Scientist: This site on the target, a YCII-related domain protein from Actinomycetes, poses a mixed chemical problem. Greasy side chains such as M9, W14, F26 and F50 lie among acids (E15, E20, D30, D49, D101) and glutamines (Q22, Q23, Q33). A binder has to cover the grease without stranding charges or crowding the polar groups. Here are the two chains.

Target: MKYLLIMHMDPALWESLAAERQQEVFDGHDTFQEVIRESGEMVVTKALDFPVNTVTVKVRNGAVETAQGPYVPHESFLCGYYVVDVPSKERAVELAALIPDAKLTAVEVREVIHEAGAVV

Starting binder, a nanobody: QVQLQESGGGLVQAGGSLRLSCAASGRTDIIGRMAWFRQTPGKEREFVAAINLISGSTLYADSVKGRLTISRGNAKNTVSLQMNVLKPDDTAVYYCAAALRSPHAGYYYWGQGTQVTVSS

The two are predicted to dock like this:
């Protein structure tokens, strides 16, 4: 079963962290990736840019409209994710708890119920 | 998408100095943090120093505080490690590493390493 482990970033919180705490987050991600590679549970990871660099696109009455920033403004945002292939939701929750973001903000665990698209 | 190339390693007597350099190429716009790690055979890779390329803040391992200085090079995509008062215990392969502007991939990009040898 595949699960999306969705990481949220709070940019104000991140910038407020002492350099040592930020380093622990980088090291924590390195450690987590090693765990899921060694267990064979890692499928893919994606890191996203900060929300301020988002362009929101709408089409209204046939017209394309763009705006800077996320569609739903919030103090924290989707900033990256892991896809894991695991035997159960419980295992996905265990893995999410190892991600450093779970201690700072949160990690959402959501099942991938359908996949399609390019292999590469 | 990012390649890192270290330079400046070599043989030096105890108490001497070396300056290491790391040049990044490729998608350097996505890099937010650069660091130096070191490794001796049979030991785990050890953190040495890091610099946040956005804020300029630095972090040092306790074992190197006051002797080593990480800084940005004159080129935007270059960092340096000034190594002073070198000790035999500083003998190692020194690796340049880079992390994204967002921390979720950890230190994903690594150089090939440069040997530093400090003789007694």
């Amino acid at each position: 079963m595949k699960y999306l482990l969705i990481m949220h970033m709070d940019p104000a919180l991140w910038e407020s962290l002492a350099a040592e705490r930020q380093q622990e987050v980088f090291d924590g991600h390195d450690t987590f990736q090693e765990v899921i590679r060694e267990s064979g549970e890692m499928v893919v990871t994606k890191a996203l840019d900060f929300p301020v660099n988002t362009v929101t696109v709408k089409v209204r009455n046939g017209a394309v409209e763009t705006a800077q920033g996320p569609y739903v403004p919030h103090e924290s945002f989707l900033c990256g994710y892991y896809v894991v292939d695991v035997p159960s939701k419980e295992r996905a929750v265990e893995l999410a708890a190892l991600i450093p973001d779970a201690k700072l903000t949160a990690v959402e665990v959501r099942e991938v119920i359908h996949e399609a698209g390019a292999v590469v | 998408q990012v390649q890192l190339q270290e330079s400046g390693g070599g043989l030096v007597q105890a108490g001497g100095s070396l300056r290491l350099s790391c040049a990044a190429s490729g998608r350097t716009d996505i890099i937010g943090r650069m660091a130096w790690f070191r490794q001796t055979p049979g030991k785990e890779r050890e953190f040495v120093a890091a610099i946040n390329l956005i804020s300029g803040s630095t972090l040092y391992a306790d074992s190197v505080k006051g002797r080593l200085t990480i800084s940005r090079g004159n080129a935007k995509n270059t960092v340096s490690l000034q190594m002073n008062v070198l000790k035999p215990d500083d003998t190692a392969v020194y690796y340049c590493a880079a992390a994204l502007r967002s921390p979720h991939a950890g230190y994903y990009y690594w150089g090939q390493g440069t040997q530093v040898t400090v003789s007694s």

Colleague: Residues are numbered sequentially along each chain, not by an antibody scheme. The structures are computed, and every binding effect we discuss is a computational prediction, not a measurement. In the starting model, binder CDR3 does much of the work: P103 sits against target M9, W14, V25 and F26, R101 forms a salt bridge with D49, and Y107 contacts Q23 and F26. CDR1 and CDR2 add R33 and L59.

Scientist: Trial 1 is A99L, in CDR3. The binder's A99 rests against target F26. What does a larger greasy side chain do there?

Colleague: Predicted binding is weaker, and the template stays as it is. The model gives L99 no reliable placement, so its contacts are unknown. My inference is that the space beside F26 suits a small side chain.

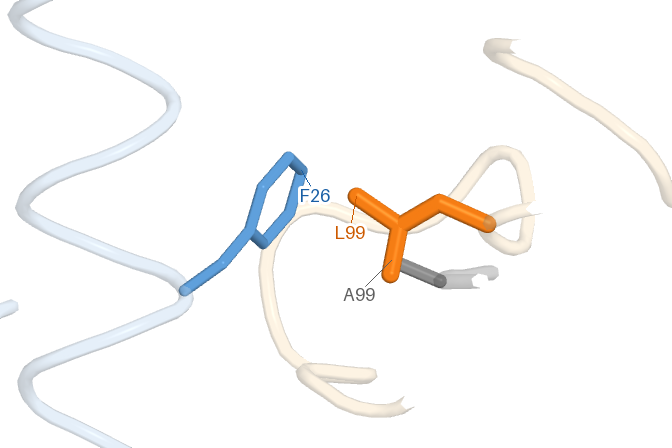
A99L in close-up, with the old side chain in gray, the new one in orange and target residue F26 in blue. Each close-up shows one of several predicted models, with close polar atoms joined by dashes; some don't hold up in repeat predictions, and the text doesn't count them.

Scientist: Trial 2 moves to CDR2 with L59Y. L59 lies against target A19, E20 and Q23.

Colleague: Y59 is expected to hurt, so L59 remains. Again the new side chain has no dependable position. Tyrosine is bulkier and more polar than leucine, and perhaps this shallow contact doesn't accommodate it.

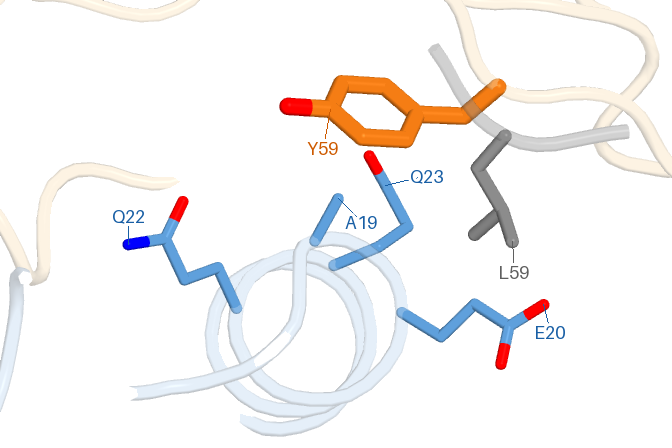
L59Y in close-up, with target residues A19, E20, Q22 and Q23.

Scientist: Trial 3 is N52R, also in CDR2. N52 makes only slight contact with target Q22. Could arginine reach further?

Colleague: The mutation is inferior by the score, and the template keeps N52. The model can't place R52 with confidence, so no contact with the nearby acids can be claimed. A long, charged side chain is probably hard to settle here.

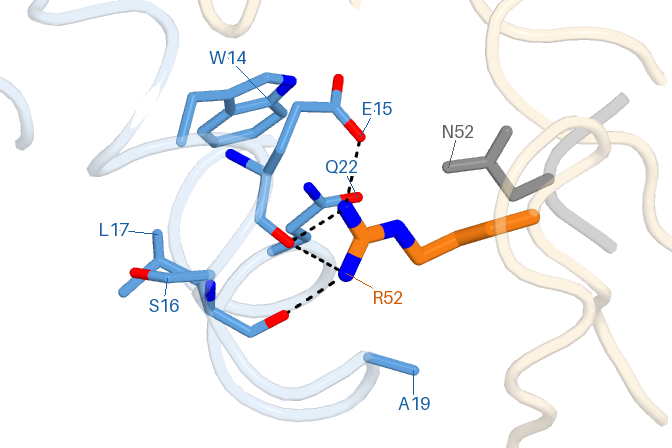
N52R in close-up, with target residues W14, E15, S16, L17, A19 and Q22.

Scientist: Trial 4 pairs R33T in CDR1 with A105L in CDR3. R33 hydrogen-bonds to target Q23 and lies against F26, while the backbone of A105 hydrogen-bonds to Q33.

Colleague: Together they are predicted to bind much more weakly, and neither is kept. Both new residues lack a trustworthy pose. Threonine is too short to replace arginine's reach, and leucine adds bulk at 105; either could contribute, but the trial can't separate them.

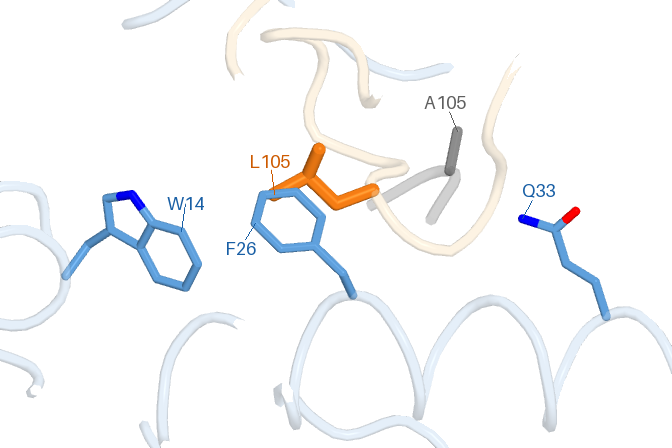
A105L, modelled onto the earlier design's pose, with target residues W14, F26 and Q33.

Scientist: Trial 5 is Y107L in CDR3. Y107 hydrogen-bonds to target Q23, covers Q23 and F26, and makes a backbone hydrogen bond to D30.

Colleague: Predicted binding is essentially unchanged, so the template still carries Y107. L107 gives up all those contacts for faint ones with Q33 and T45. P103 also loses F26, and H104 its backbone hydrogen bond to H29. With so much lost, the contacts don't explain the level result.

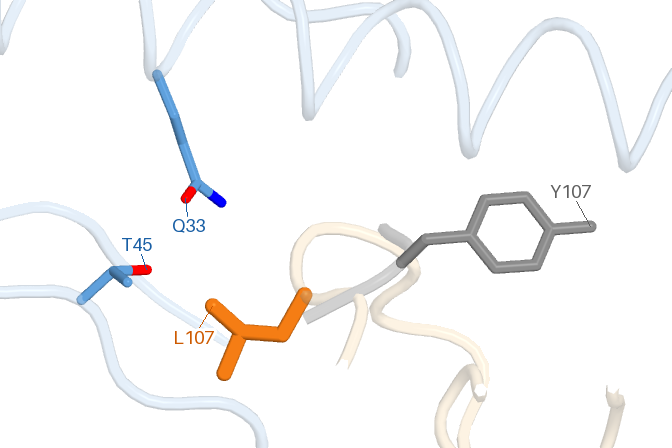
Y107L, with the old binder laid onto the new pose, and target residues Q33 and T45.

Scientist: Trial 6 is S102M, in CDR3. S102 just grazes target M9, L48, F50 and C79.

Colleague: This one is superior by the score, and M102 joins the template. The new side chain lies firmly against M9, F50 and C79. A likely reason is that a long, nonpolar methionine suits greasy neighbors better than a small, polar serine. The rest of the interface shifts too: N52 gains a hydrogen bond to Q22 and R33 one to the backbone of A19, while F47 loses Q23 and L59 loses A19.

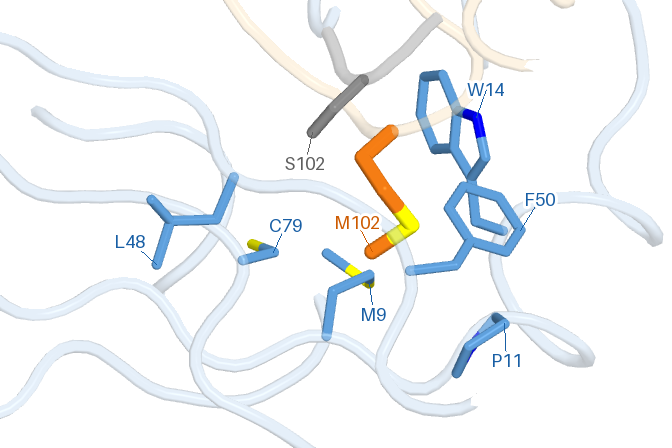
S102M in close-up, with target residues M9, P11, W14, L48, F50 and C79.

Scientist: Trial 7 is G106R, on the template with M102. The backbone of G106, in CDR3, hydrogen-bonds to target D30. Might arginine add a charge pairing?

Colleague: Predicted binding is weaker, and G106 stays. R106 has no confident placement, so the model doesn't support a salt bridge. Going from no side chain to a very large one may disturb a close backbone contact.

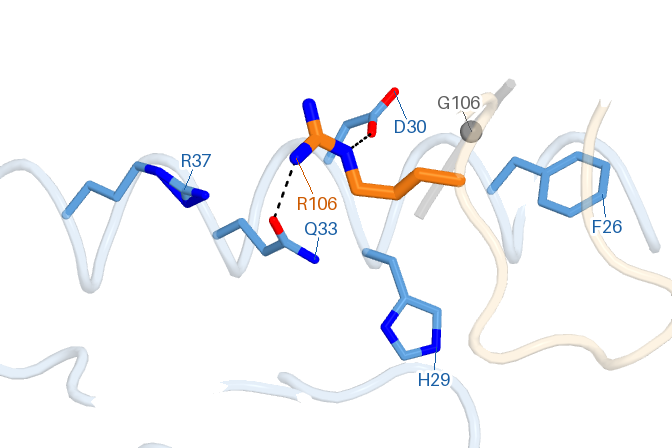
G106R in close-up, with target residues F26, H29, D30, Q33 and R37.

Scientist: Trial 8 returns to A99, still against target F26, with A99V. Valine adds less bulk than leucine.

Colleague: It is predicted to bind far more weakly, and A99 is retained. V99 has no reliable pose either. Both larger side chains score below alanine, which fits a tight spot, though size alone doesn't explain why valine falls further than leucine did.

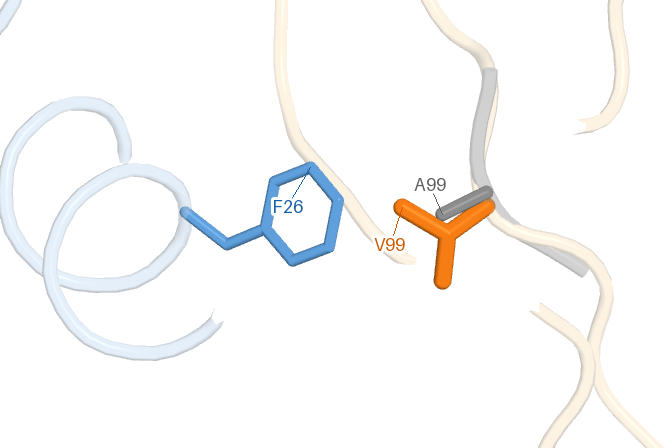
A99V, modelled onto the earlier design's pose, with target residue F26.

Scientist: Trial 9 combines R101S and P103A in CDR3. In the current template, R101 lies against target F50 and makes a backbone hydrogen bond to W14; P103 covers M9 and W14.

Colleague: The pair is expected to hurt badly, so both original residues stay. Neither replacement is placed with confidence. Each mutation trims a side chain that covers greasy target surface, which may be the cause, but the shares can't be divided.

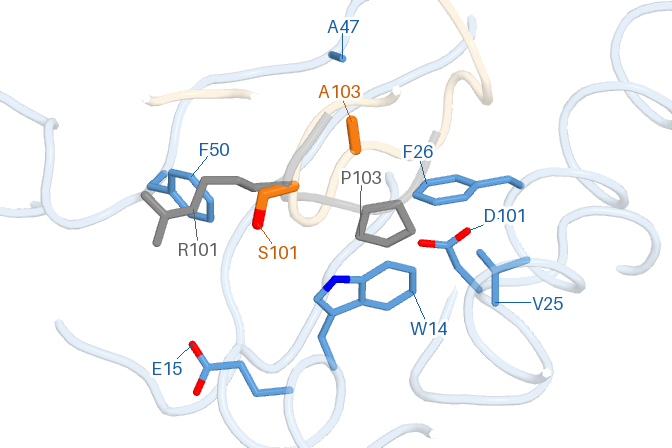
R101S and P103A in close-up, with target residues W14, E15, V25, F26, A47, F50 and D101.

Scientist: Trial 10 is A105P, in CDR3. A105 now has only light contact with target F26, H29, D30 and Q33.

Colleague: P105 is inferior by the score, and alanine stays. Yet it presses more fully against H29 and Q33, so added contact doesn't account for the drop. Proline's rigidity may strain the loop, though the model doesn't show that directly.

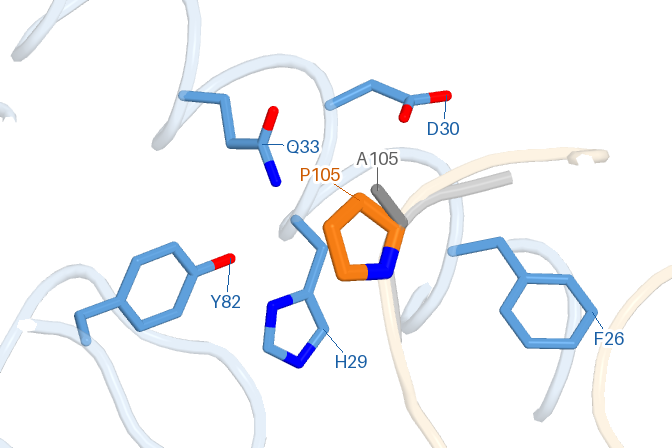
A105P in close-up, with target residues F26, H29, D30, Q33 and Y82.

Scientist: Trial 11 is I54E, in CDR2, where I54 brushes target E15.

Colleague: Predicted binding is weaker, and I54 stays. E54 keeps no lasting contact with the target, although Y107 regains its packing against Q23. The plausible reason is charge: this puts an acid near an acid.

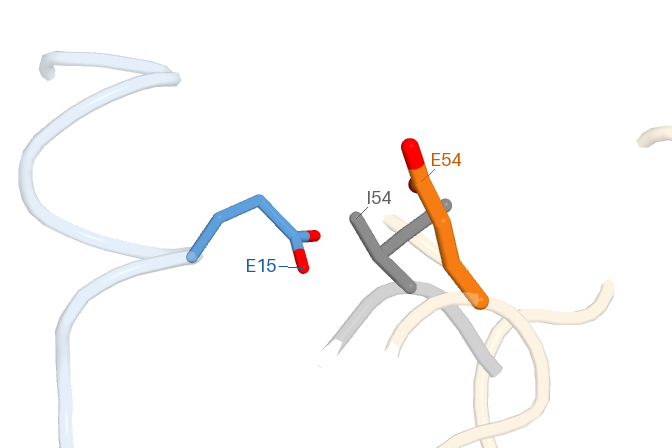
I54E in close-up, with target residue E15.

Scientist: Trial 12 joins S55I and L59I, both in CDR2. S55 has no stable contact with the target; L59 covers E20 and Q23.

Colleague: The double mutation is predicted to bind more weakly, and the template is unchanged. I55 only skims E15 and L17, while I59 keeps E20 but loses Q23. R101 gains a salt bridge with E15, which evidently doesn't compensate. The lost Q23 contact may matter, but S55I could contribute too.

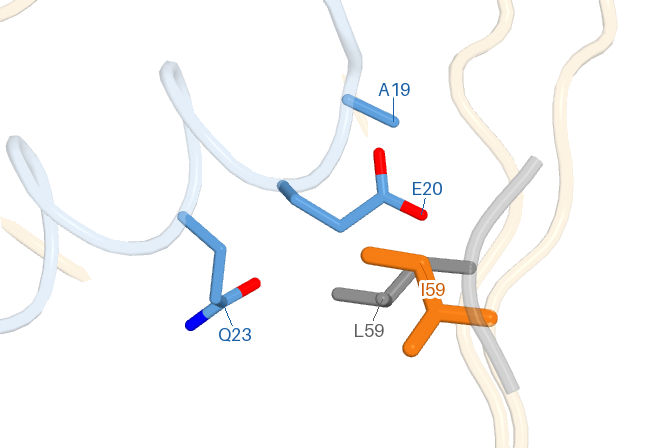
L59I in close-up, with target residues A19, E20 and Q23.

Scientist: Trial 13 is L59Y again, this time with M102 in the template. L59 still covers target E20 and Q23.

Colleague: Here tyrosine is expected to hurt a great deal, so L59 holds its place. Y59 again has no dependable pose. As before, its bulk and polarity may be poorly suited to the spot.

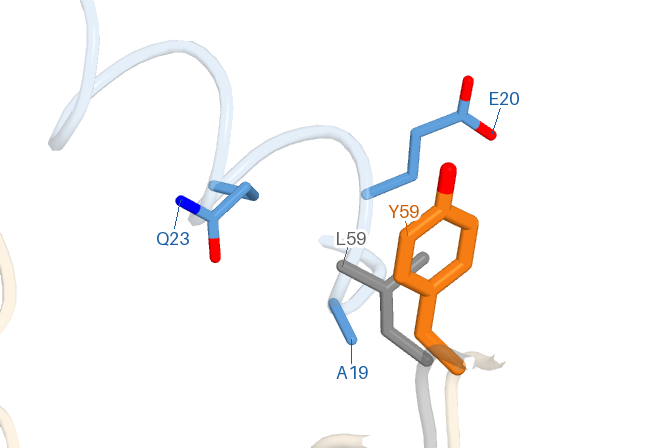
L59Y on the template with M102, with target residues A19, E20 and Q23.

Scientist: Trial 14 is R33M, in CDR1. R33 hydrogen-bonds to target Q23 and to the backbone of A19, and lies against F26.

Colleague: Predicted binding is stronger, and M33 enters the template. Methionine gives up both hydrogen bonds but spreads over A19, Q22, Q23 and F26. Probably a flexible, uncharged side chain suits the surface around F26. Elsewhere R101 gains a salt bridge with E15 but loses its backbone bond to W14, and G106 loses its own to D30.

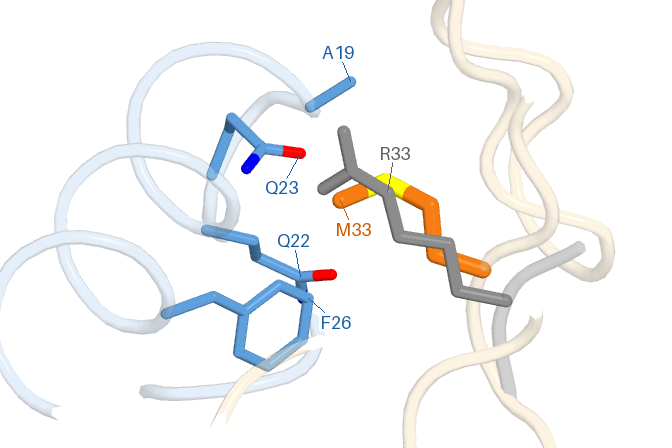
R33M in close-up, with target residues A19, Q22, Q23 and F26.

Scientist: Trial 15 is Y107V. In this template Y107 hydrogen-bonds to target Q23 and covers Q23 and F26.

Colleague: Valine is predicted to bind much more weakly, and Y107 stays. V107 has no confident pose. It can't supply tyrosine's ring or side-chain hydrogen bond, but neither could leucine, which held level on the starting design. The contacts don't settle that difference.

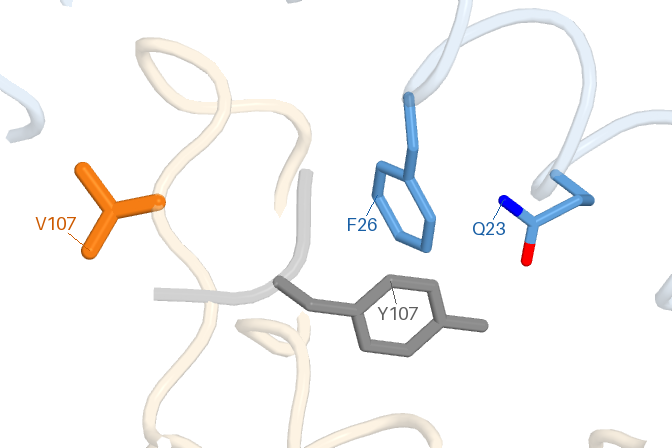
Y107V, modelled onto the earlier design's pose, with target residues Q23 and F26.

Scientist: Trial 16 pairs N52G in CDR2 with G106S in CDR3. N52 hydrogen-bonds to target Q22; G106 lightly touches F26 and D30.

Colleague: The pair is superior by the score, and both mutations are carried forward. G52 has no stable target contact, while the backbone of S106 hydrogen-bonds to D30. I54 now lies against E15 and S57 against A18, though M33 loses Q23. The restored D30 bond may help, but credit can't be assigned to either mutation.

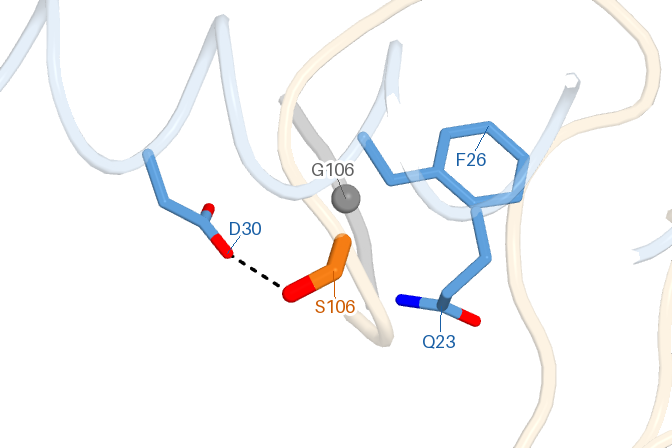
G106S in close-up, with target residues Q23, F26 and D30.

Scientist: Trial 17 is Y108Q, at the end of CDR3. Y108 has a passing contact with target Q33.

Colleague: The change is expected to help, and Q108 joins the template. Q108 has no lasting contact with the target, I54 loses E15, and R101 loses its backbone bond to W14. Nothing in those contacts explains the gain.

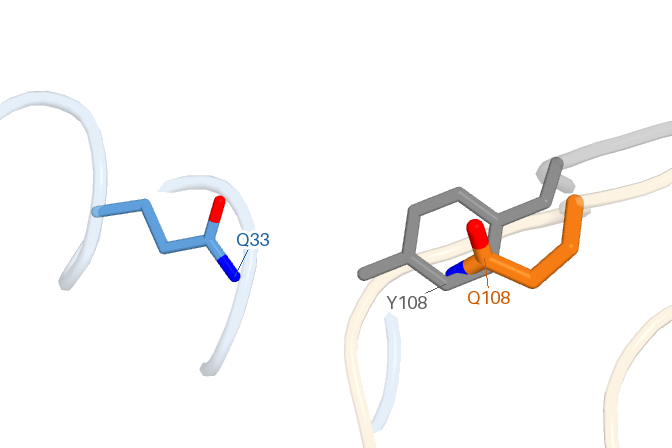
Y108Q in close-up, with target residue Q33.

Scientist: Trial 18 is S106R. The backbone of S106 hydrogen-bonds to target D30, so arginine would again face an acid.

Colleague: Predicted binding is far weaker, and S106 stays. This time R106 is placed, with a salt bridge to D30. H104 gains contacts with H29 and the backbone of K46, and the like charges of binder D29 and target D49 no longer sit close. Those changes look favorable, so the contacts don't explain the loss; arginine's bulk may carry a cost they don't show.

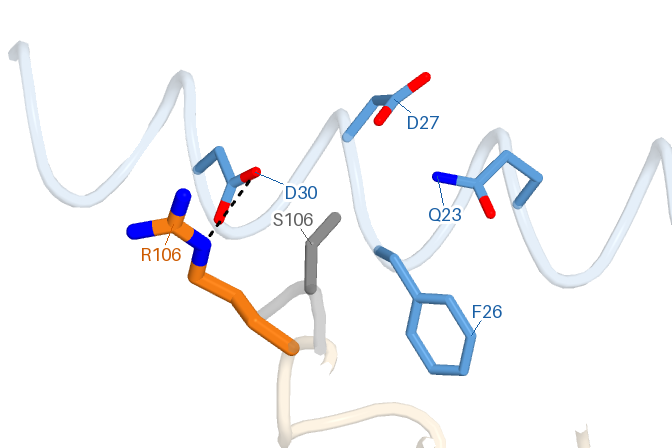
S106R in close-up, with target residues Q23, F26, D27 and D30.

Scientist: Which design stands at the end, and how does it compare with the start?

Colleague: The template from trial 17 is the overall best, with R33M, N52G, S102M, G106S and Y108Q. Its predicted binding is far stronger than the starting design's, and its modelled interface is confident.

Final binder: QVQLQESGGGLVQAGGSLRLSCAASGRTDIIGMMAWFRQTPGKEREFVAAIGLISGSTLYADSVKGRLTISRGNAKNTVSLQMNVLKPDDTAVYYCAAALRMPHASYQYWGQGTQVTVSS

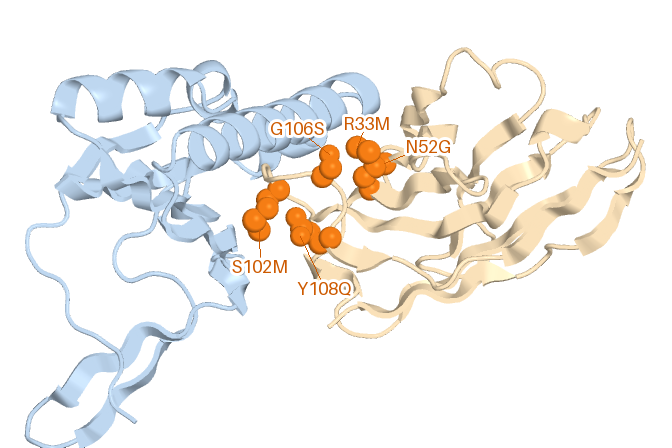
The whole final complex, with the target in pale blue, the binder in pale orange and the side chains that differ from the start as orange spheres.

Scientist: So what does this target want from a binder?

Colleague: The predictions favor a greasy core with restrained edges. At 102, a long nonpolar side chain suits target M9, F50 and C79; at 33, methionine covers A19, Q22 and F26. P103 lies against M9, W14 and D101, and R101 against F50. Trimming those two together scores far worse, so keeping both is the cautious choice.

Position 99 favors alanine beside F26, since leucine and valine both score lower. Position 59 favors leucine over E20 and Q23: tyrosine scores worse twice, and isoleucine does so alongside S55I. At 107, tyrosine is the safer choice for Q23, although leucine once matched it.

Scientist: And what should be avoided?

Colleague: Avoid arginine at 106, where it scores worse from either glycine or serine, even with a salt bridge to D30 in the model. Serine is acceptable there, but its benefit was seen only with N52G. Arginine at 52 and an acid at 54, near E15, are also disfavored. Alanine remains the better-supported choice at 105: proline scores worse, and leucine was tested only with R33T. Glutamine at 108 is favored without a clear contact to explain it. Whether any of these designs really binds remains unknown.